Student: We have a minibinder for the N4 gp14-like protein from Schitoviridae. How does the starting design sit on it?

Target: MIFVFGSNKAGIHGAGAALYAKKHKGAKQGVGEGIVGNSYALPTKGFKIEEIPLLEIRNSVNRFIEVAEYWALRGAEFQVTRVGCGLGGKLDSDIAPMFRAAPDNCLFDEYWKPWLDTHDVKRRYWGTF

Starting design: MKKEELKFKIEMYEKMMEFLQEALEKGGVDDPETRQLMFAMLVFFNEVYDELEEELEEIEEEQ

Predicted starting complex, target first:
Amino acid sequence: MIFVFGSNKAGIHGAGAALYAKKHKGAKQGVGEGIVGNSYALPTKGFKIEEIPLLEIRNSVNRFIEVAEYWALRGAEFQVTRVGCGLGGKLDSDIAPMFRAAPDNCLFDEYWKPWLDTHDVKRRYWGTF
Amino acid sequence: MKKEELKFKIEMYEKMMEFLQEALEKGGVDDPETRQLMFAMLVFFNEVYDELEEELEEIEEEQ
Repeated sequence: MIFVFGSNKAGIHGAGAALYAKKHKGAKQGVGEGIVGNSYALPTKGFKIEEIPLLEIRNSVNRFIEVAEYWALRGAEFQVTRVGCGLGGKLDSDIAPMFRAAPDNCLFDEYWKPWLDTHDVKRRYWGTF
Repeated sequence: MKKEELKFKIEMYEKMMEFLQEALEKGGVDDPETRQLMFAMLVFFNEVYDELEEELEEIEEEQ
């Protein structure tokens, strides 16, 4: 499974899920967005680790969804963490709904069930940290 | 460098990186010059950390 973590645009992976990805999933200093090794960096902070608008984060999520759709046809799966919500300081209620269009090869943190599970749609979950 | 000394340095740089990055992410550091210095140190410490990790991997591959 490809580990999806919240990043800054500069690719400084020095704490939290980003440091975990650098240590264990092949994330690389200087790469702030996209697949590297067994990870996907999803920008939720700016080049100097500053806050960015929710619209910019939504754009990062939409780019991820396009990548996930491409790899769904090729049998790859994504472990999506609560990107932007830990150290990033965003609310789960603001971020989780952005993933409602994600393909079936995306597995989410169980904490996001209230925002991702609907009456007609059941999502897949990897568990939680 | 001995393996244990290398591991100790890696741990120290990791702690410094985590401290700086968490401080920059959480807010509360408002002075632009202070933020710029902290960011520069964070970038440098990440580079040193990566170099030390590569060195450790080479030692472990030899064993």

Tutor: Every structure and outcome here is predicted, with no binding measurements behind it. The binder uses two helices. On the first, Gln21 hydrogen-bonds to the backbone of target Ile12 and Gly14, Glu25 lies against target Ile49 and Leu87, and Glu14 pairs with target Lys23. On the second, Phe39 rests on the target's Phe47–Ile49 loop, Leu42 and Val43 cover target Ile12, and Asn46, Tyr49 and Asp50 surround target Lys22.

Student: In the first round, is binding lost with E47T and E53M?

Tutor: No, it's predicted to improve, and this becomes the template, the design that further mutations build on. Binder Glu47 only grazed target Gln29, whereas the shorter threonine hydrogen-bonds to it. Position 53 makes no lasting contact either way, so Thr47 is the likelier cause, though it isn't isolated.

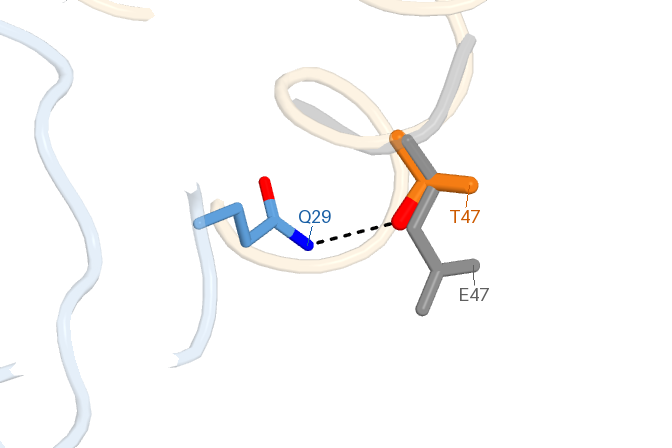
E47T beside target Gln29, with the old side chain in gray, the new in orange and the target in blue. The close-ups each come from a single predicted structure, whose polar contacts are dashed; some don't hold up in repeat predictions, and the text doesn't count them.

Student: What are E25D and N46Y likely to do to binding?

Tutor: Likely diminish it. The shorter Asp25 no longer reaches target Ile49. Tyr46 spreads over target Ile12, His13, Gly14 and Gln29 and bonds to the His13 backbone, but gives up asparagine's bond to target Lys22. Binder Val43 also leaves target Ile12, perhaps crowded by the ring.

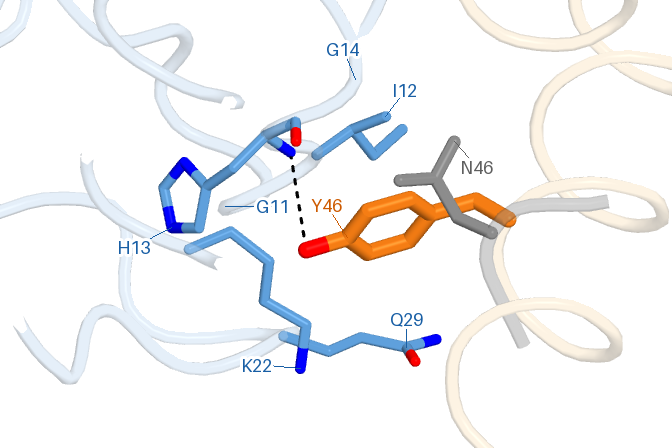
N46Y with target Ile12, His13, Gly14, Lys22 and Gln29.

Student: Should N46K with T47D be considered a gain-of-binding variant?

Tutor: No, it's predicted to lose heavily. The binder's hydrogen bonds from Asn46 to target Lys22 and from Thr47 to target Gln29 vanish, and neither replacement finds a steady partner. A lysine may be repelled by the target's own Lys22.

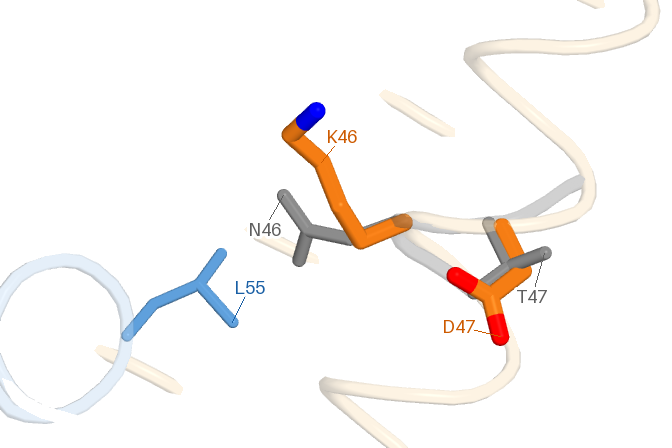
N46K and T47D with target Leu55, the old binder overlaid on the new pose.

Student: Would the Q21G, F39N variant bind less well than the template?

Tutor: Yes, far less well in the prediction, which cannot place it reliably. Glycine has no side chain to copy Gln21's bonds to the target backbone, and asparagine lacks the ring that covered target Ile12, Phe47, Lys48 and Ile49. Either loss could matter.

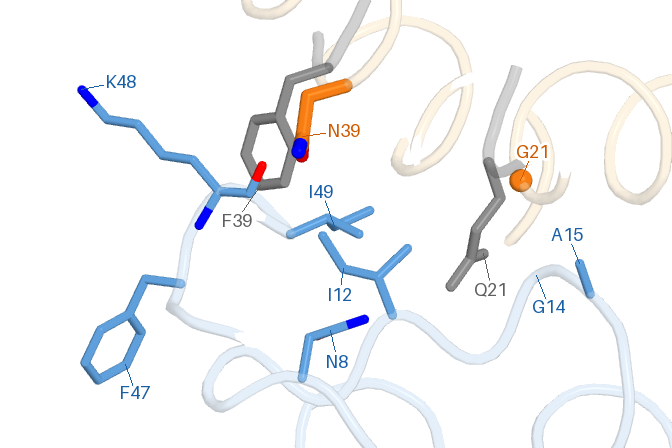
Q21G and F39N with target Ile12, Gly14, Ala15, Phe47, Lys48 and Ile49.

Student: Is binding lost with N46Y and T47N?

Tutor: Yes, predicted binding declines. Asn47 preserves the bond to target Gln29. Tyr46 again trades the hydrogen bond to target Lys22 for one to the His13 backbone, and binder Val43 again leaves target Ile12. The repeat suggests that the ring fits poorly despite its broad contact.

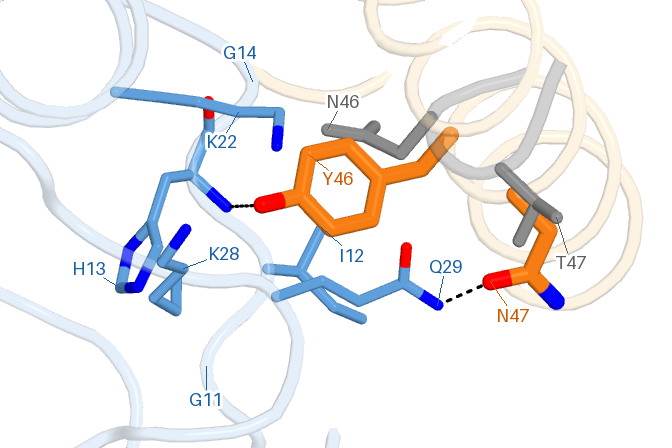
N46Y and T47N with target Ile12, His13, Lys22 and Gln29.

Student: What are E14M and F39N likely to do?

Tutor: Likely weaken binding greatly. Met14 still touches target Leu19 but, being uncharged, cannot form the salt bridge to Lys23. Asn39 bonds to the backbone of target Lys48 while losing Ile12, Phe47 and Ile49. One polar bond is probably poor payment for that hydrophobic cover.

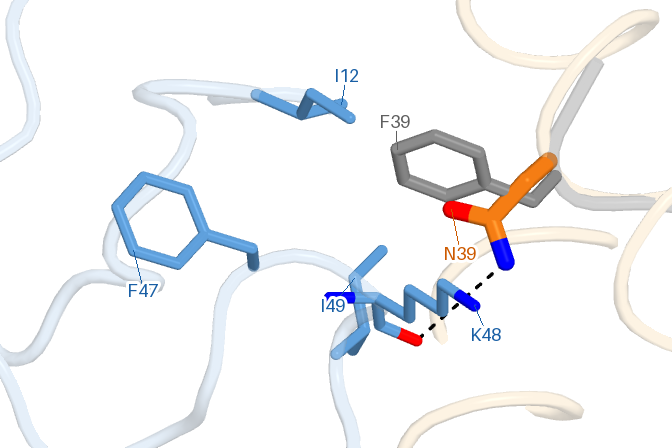
F39N with target Ile12, Phe47, Lys48 and Ile49.

Student: Should L24K with N46S count as a gain of binding?

Tutor: No, the prediction is a large loss. Ser46 keeps the bond to target Lys22 and adds one to Gln29. Lys24 stays on target Ile49 and bonds to the Lys48 backbone, but binder Gln21 loses target Ile49 and binder Phe39 loses target Ile12. Replacing leucine with a charge may unsettle this hydrophobic cluster.

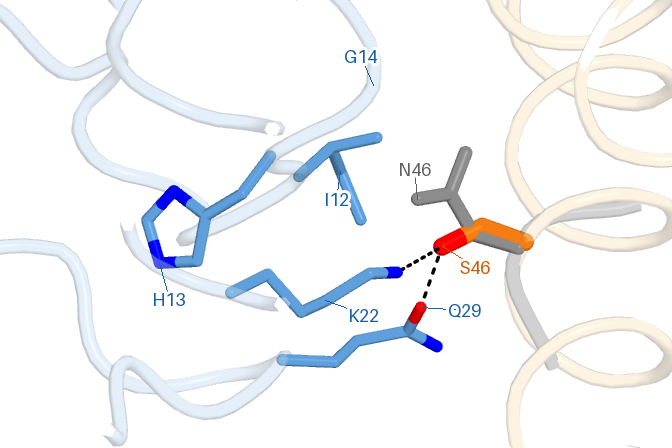
N46S with target Ile12, Lys22 and Gln29.

Student: Would N46W with Y49G bind less well than the template?

Tutor: Yes, it's expected to bind much less well. Trp46 lies on target Ile12, Gln29 and Gly30 without the Lys22 bond, and binder Val43 loses its contact, as it did with tyrosine. Gly49 removes the ring that covered target Leu19 and Lys22, and may also loosen the helix.

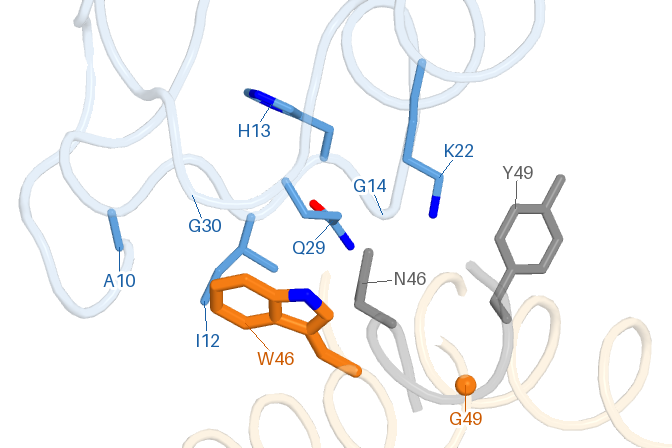
N46W and Y49G with target Ile12, Lys22, Gln29 and Gly30.

Student: Is binding lost with Q21D and E25A?

Tutor: Yes, modelled binding falls sharply. Asp21 still bonds to target Gly14 but loses Ile12 and Ile49. Ala25 keeps the backbone hydrogen bond with target Lys45 but leaves Ile49 and Leu87. Both side chains seem too short for this surface.

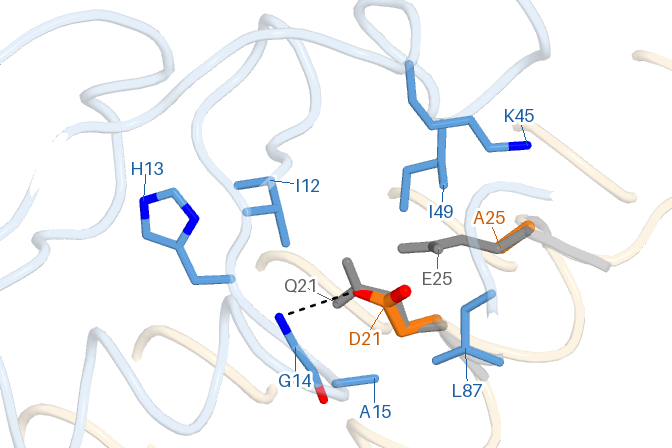
Q21D and E25A with target Ile12, Gly14, Lys45, Ile49 and Leu87.

Student: What are E18T and N46S likely to do to binding?

Tutor: Likely enhance it, and this becomes the template. Thr18 exchanges glutamate's packing against target Ala15 and Leu19 for a hydrogen bond to the Gly14 backbone. Ser46 bonds to target Gln29 as well as Lys22. Small hydroxyl side chains seem to suit both spots, though the credit can't be divided. Serine's presence here also points to L24K as the cause of that earlier loss.

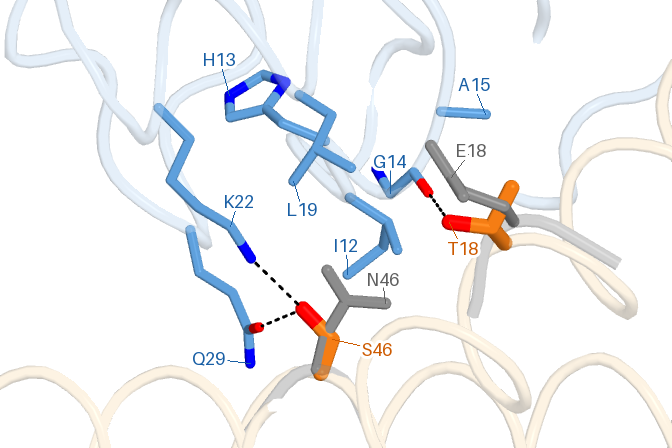
E18T and N46S with target Gly14, Ala15, Leu19, Lys22 and Gln29.

Student: Should Q21N with E25A be considered a gain-of-binding variant?

Tutor: No, it's computed to lose a great deal. Asn21 keeps glutamine's amide yet misses target Ile12 and Ile49, just as aspartate did, which suggests that reach matters. Ala25 again gives up target Ile49 and Leu87, so the blame may be shared.

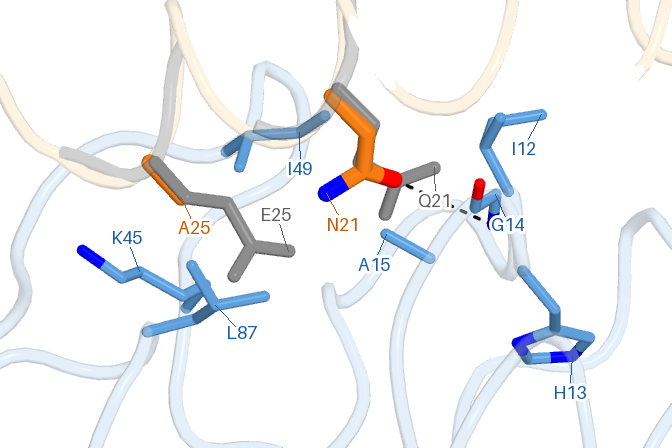
Q21N and E25A with target Ile12, Gly14, Lys45, Ile49 and Leu87.

Student: Would E25K with L42Y bind less well than the template?

Tutor: Yes, far less well by prediction, and its placement is too uncertain to read contacts from. Lys25 would put a positive charge near target Lys45, and Tyr42 may be too bulky where leucine met target Ile12.

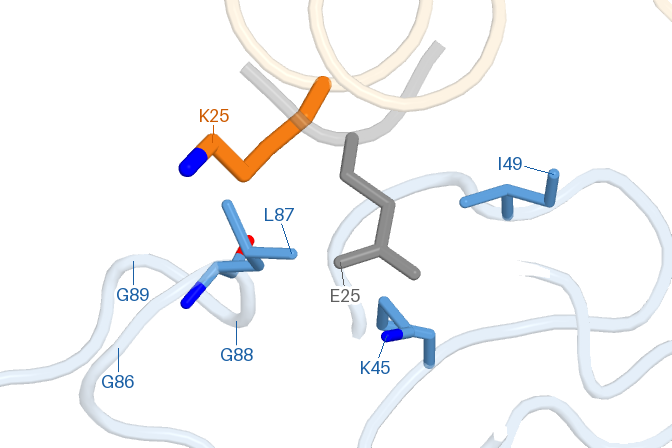
E25K with target Lys45, Ile49 and Leu87.

Student: Is binding lost with E14W and Q21S?

Tutor: Yes, a steep decline is predicted. Trp14 only brushes target Leu19 and loses the Lys23 salt bridge. Ser21 touches target Gly14 without glutamine's bonds to the backbone. Binder Glu25 gains contacts with target Lys45 and Gly88, apparently too little to compensate.

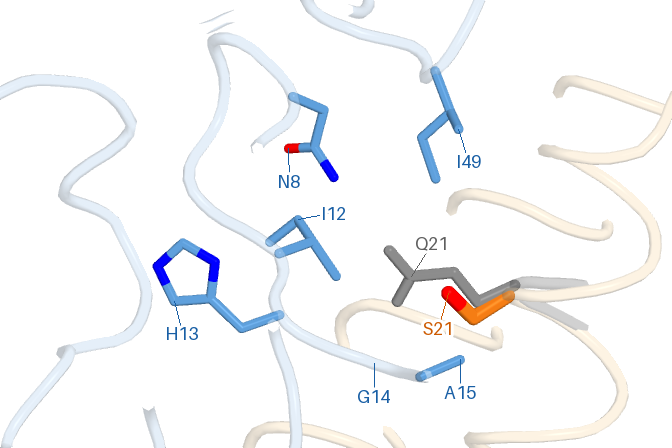
Q21S with target Ile12, Gly14, Ala15 and Ile49.

Student: What are E14P and E25D likely to do?

Tutor: Likely diminish binding greatly. Pro14 touches target Leu19 and Lys23 but has no charge to pair, and proline tends to distort helices. Asp25 gains a salt bridge to target Lys45 while losing Ile49. Binder Ser46 also drops its bond to target Lys22.

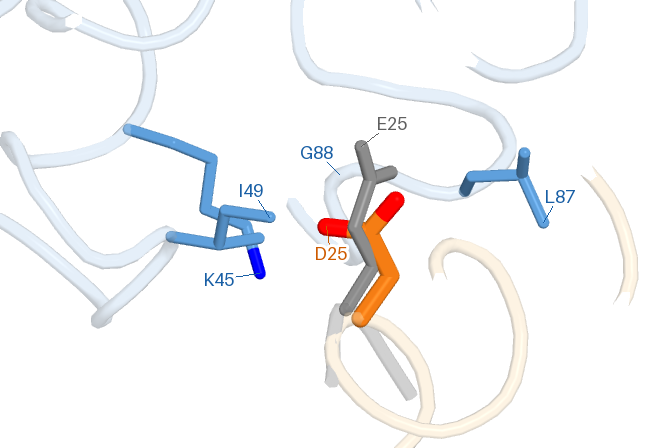
E25D with target Lys45, Ile49 and Leu87.

Student: Should S46A with D50E count as a gain of binding?

Tutor: No, it's predicted to lose binding. Without a hydroxyl, Ala46 cannot bond to target Lys22 or Gln29. Glu50 retains the Lys22 salt bridge and shifts its packing to Gln29, so the missing hydroxyl is the likelier cause.

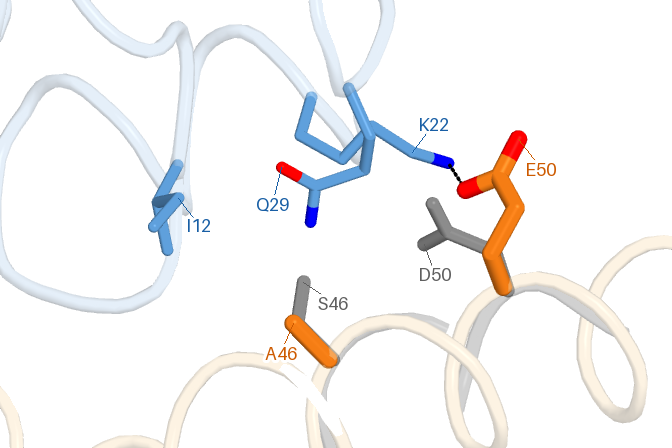
S46A and D50E with target Ile12, Lys22 and Gln29.

Student: Would M17I with E22D bind less well than the template?

Tutor: Yes, much less well in the model. The branched Ile17 keeps target Gly14 but loses methionine's contact with Leu19, while Asp22 still touches target Leu87. Binder Arg35, Phe39 and Ser46 lose contacts too, but the local changes don't readily explain so large a drop.

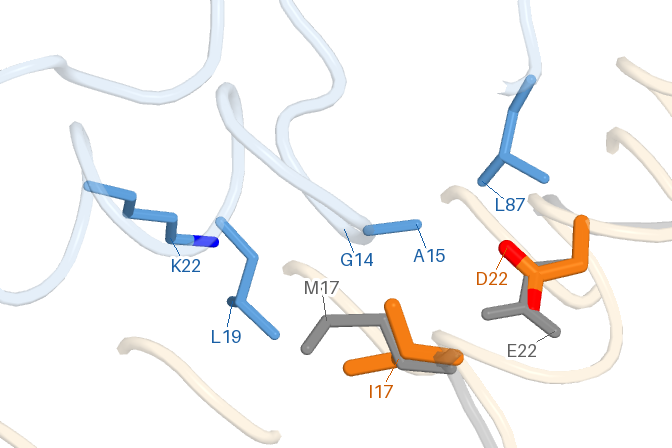
M17I and E22D with target Gly14, Leu19 and Leu87.

Student: Is binding lost with E25D and S46K?

Tutor: Yes, predicted binding drops steeply, and no dependable pose emerges. In earlier rounds, aspartate at binder position 25 missed target Ile49, and lysine at 46 found no partner. Both problems may recur.

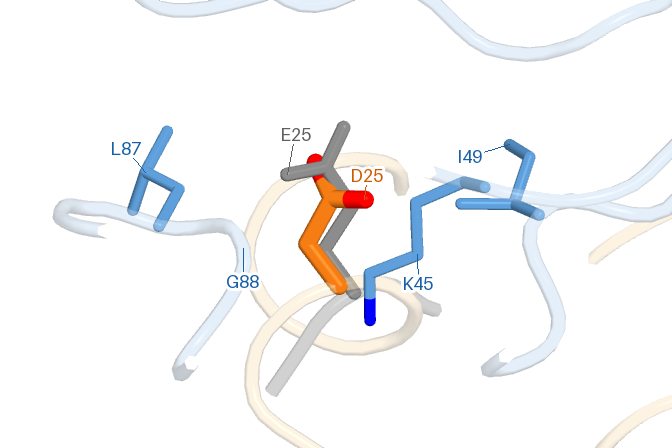
E25D with target Lys45, Ile49 and Leu87.

Student: Which design comes out best overall?

Tutor: The template carrying E18T, N46S, E47T and E53M. It is predicted to bind better than the start, with a confidently modelled interface.

Final design: MKKEELKFKIEMYEKMMTFLQEALEKGGVDDPETRQLMFAMLVFFSTVYDELMEELEEIEEEQ

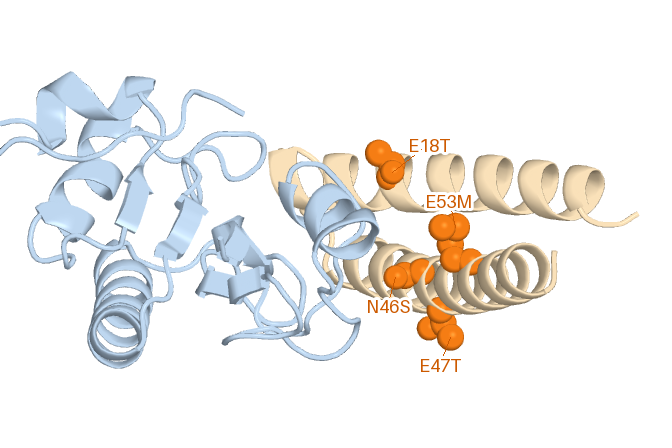
The final complex, with the target pale blue, the binder pale orange and the changed side chains as orange spheres.

Student: So what does this target want from a binder?

Tutor: Mutations came in pairs, so each preference is an inference. On the first helix, the predictions favor Gln21 reaching the backbone of target Ile12 and Gly14, Glu25 spanning target Ile49 and Leu87, and Glu14 pairing with target Lys23. Thr18 and Met17 suit target Gly14. Binder Leu24, Phe39, Leu42 and Val43 supply hydrophobic cover for target Ile12 and Ile49. Around target Lys22 and Gln29, the predictions favor small hydrogen-bonding side chains at binder positions 46 and 47, alongside Tyr49 and an acid at 50.

They disfavor shortening binder positions 21 or 25, removing the charge at 14, putting lysine at 24, 25 or 46, replacing Phe39 with a small polar residue, and crowding 46 with an aromatic ring.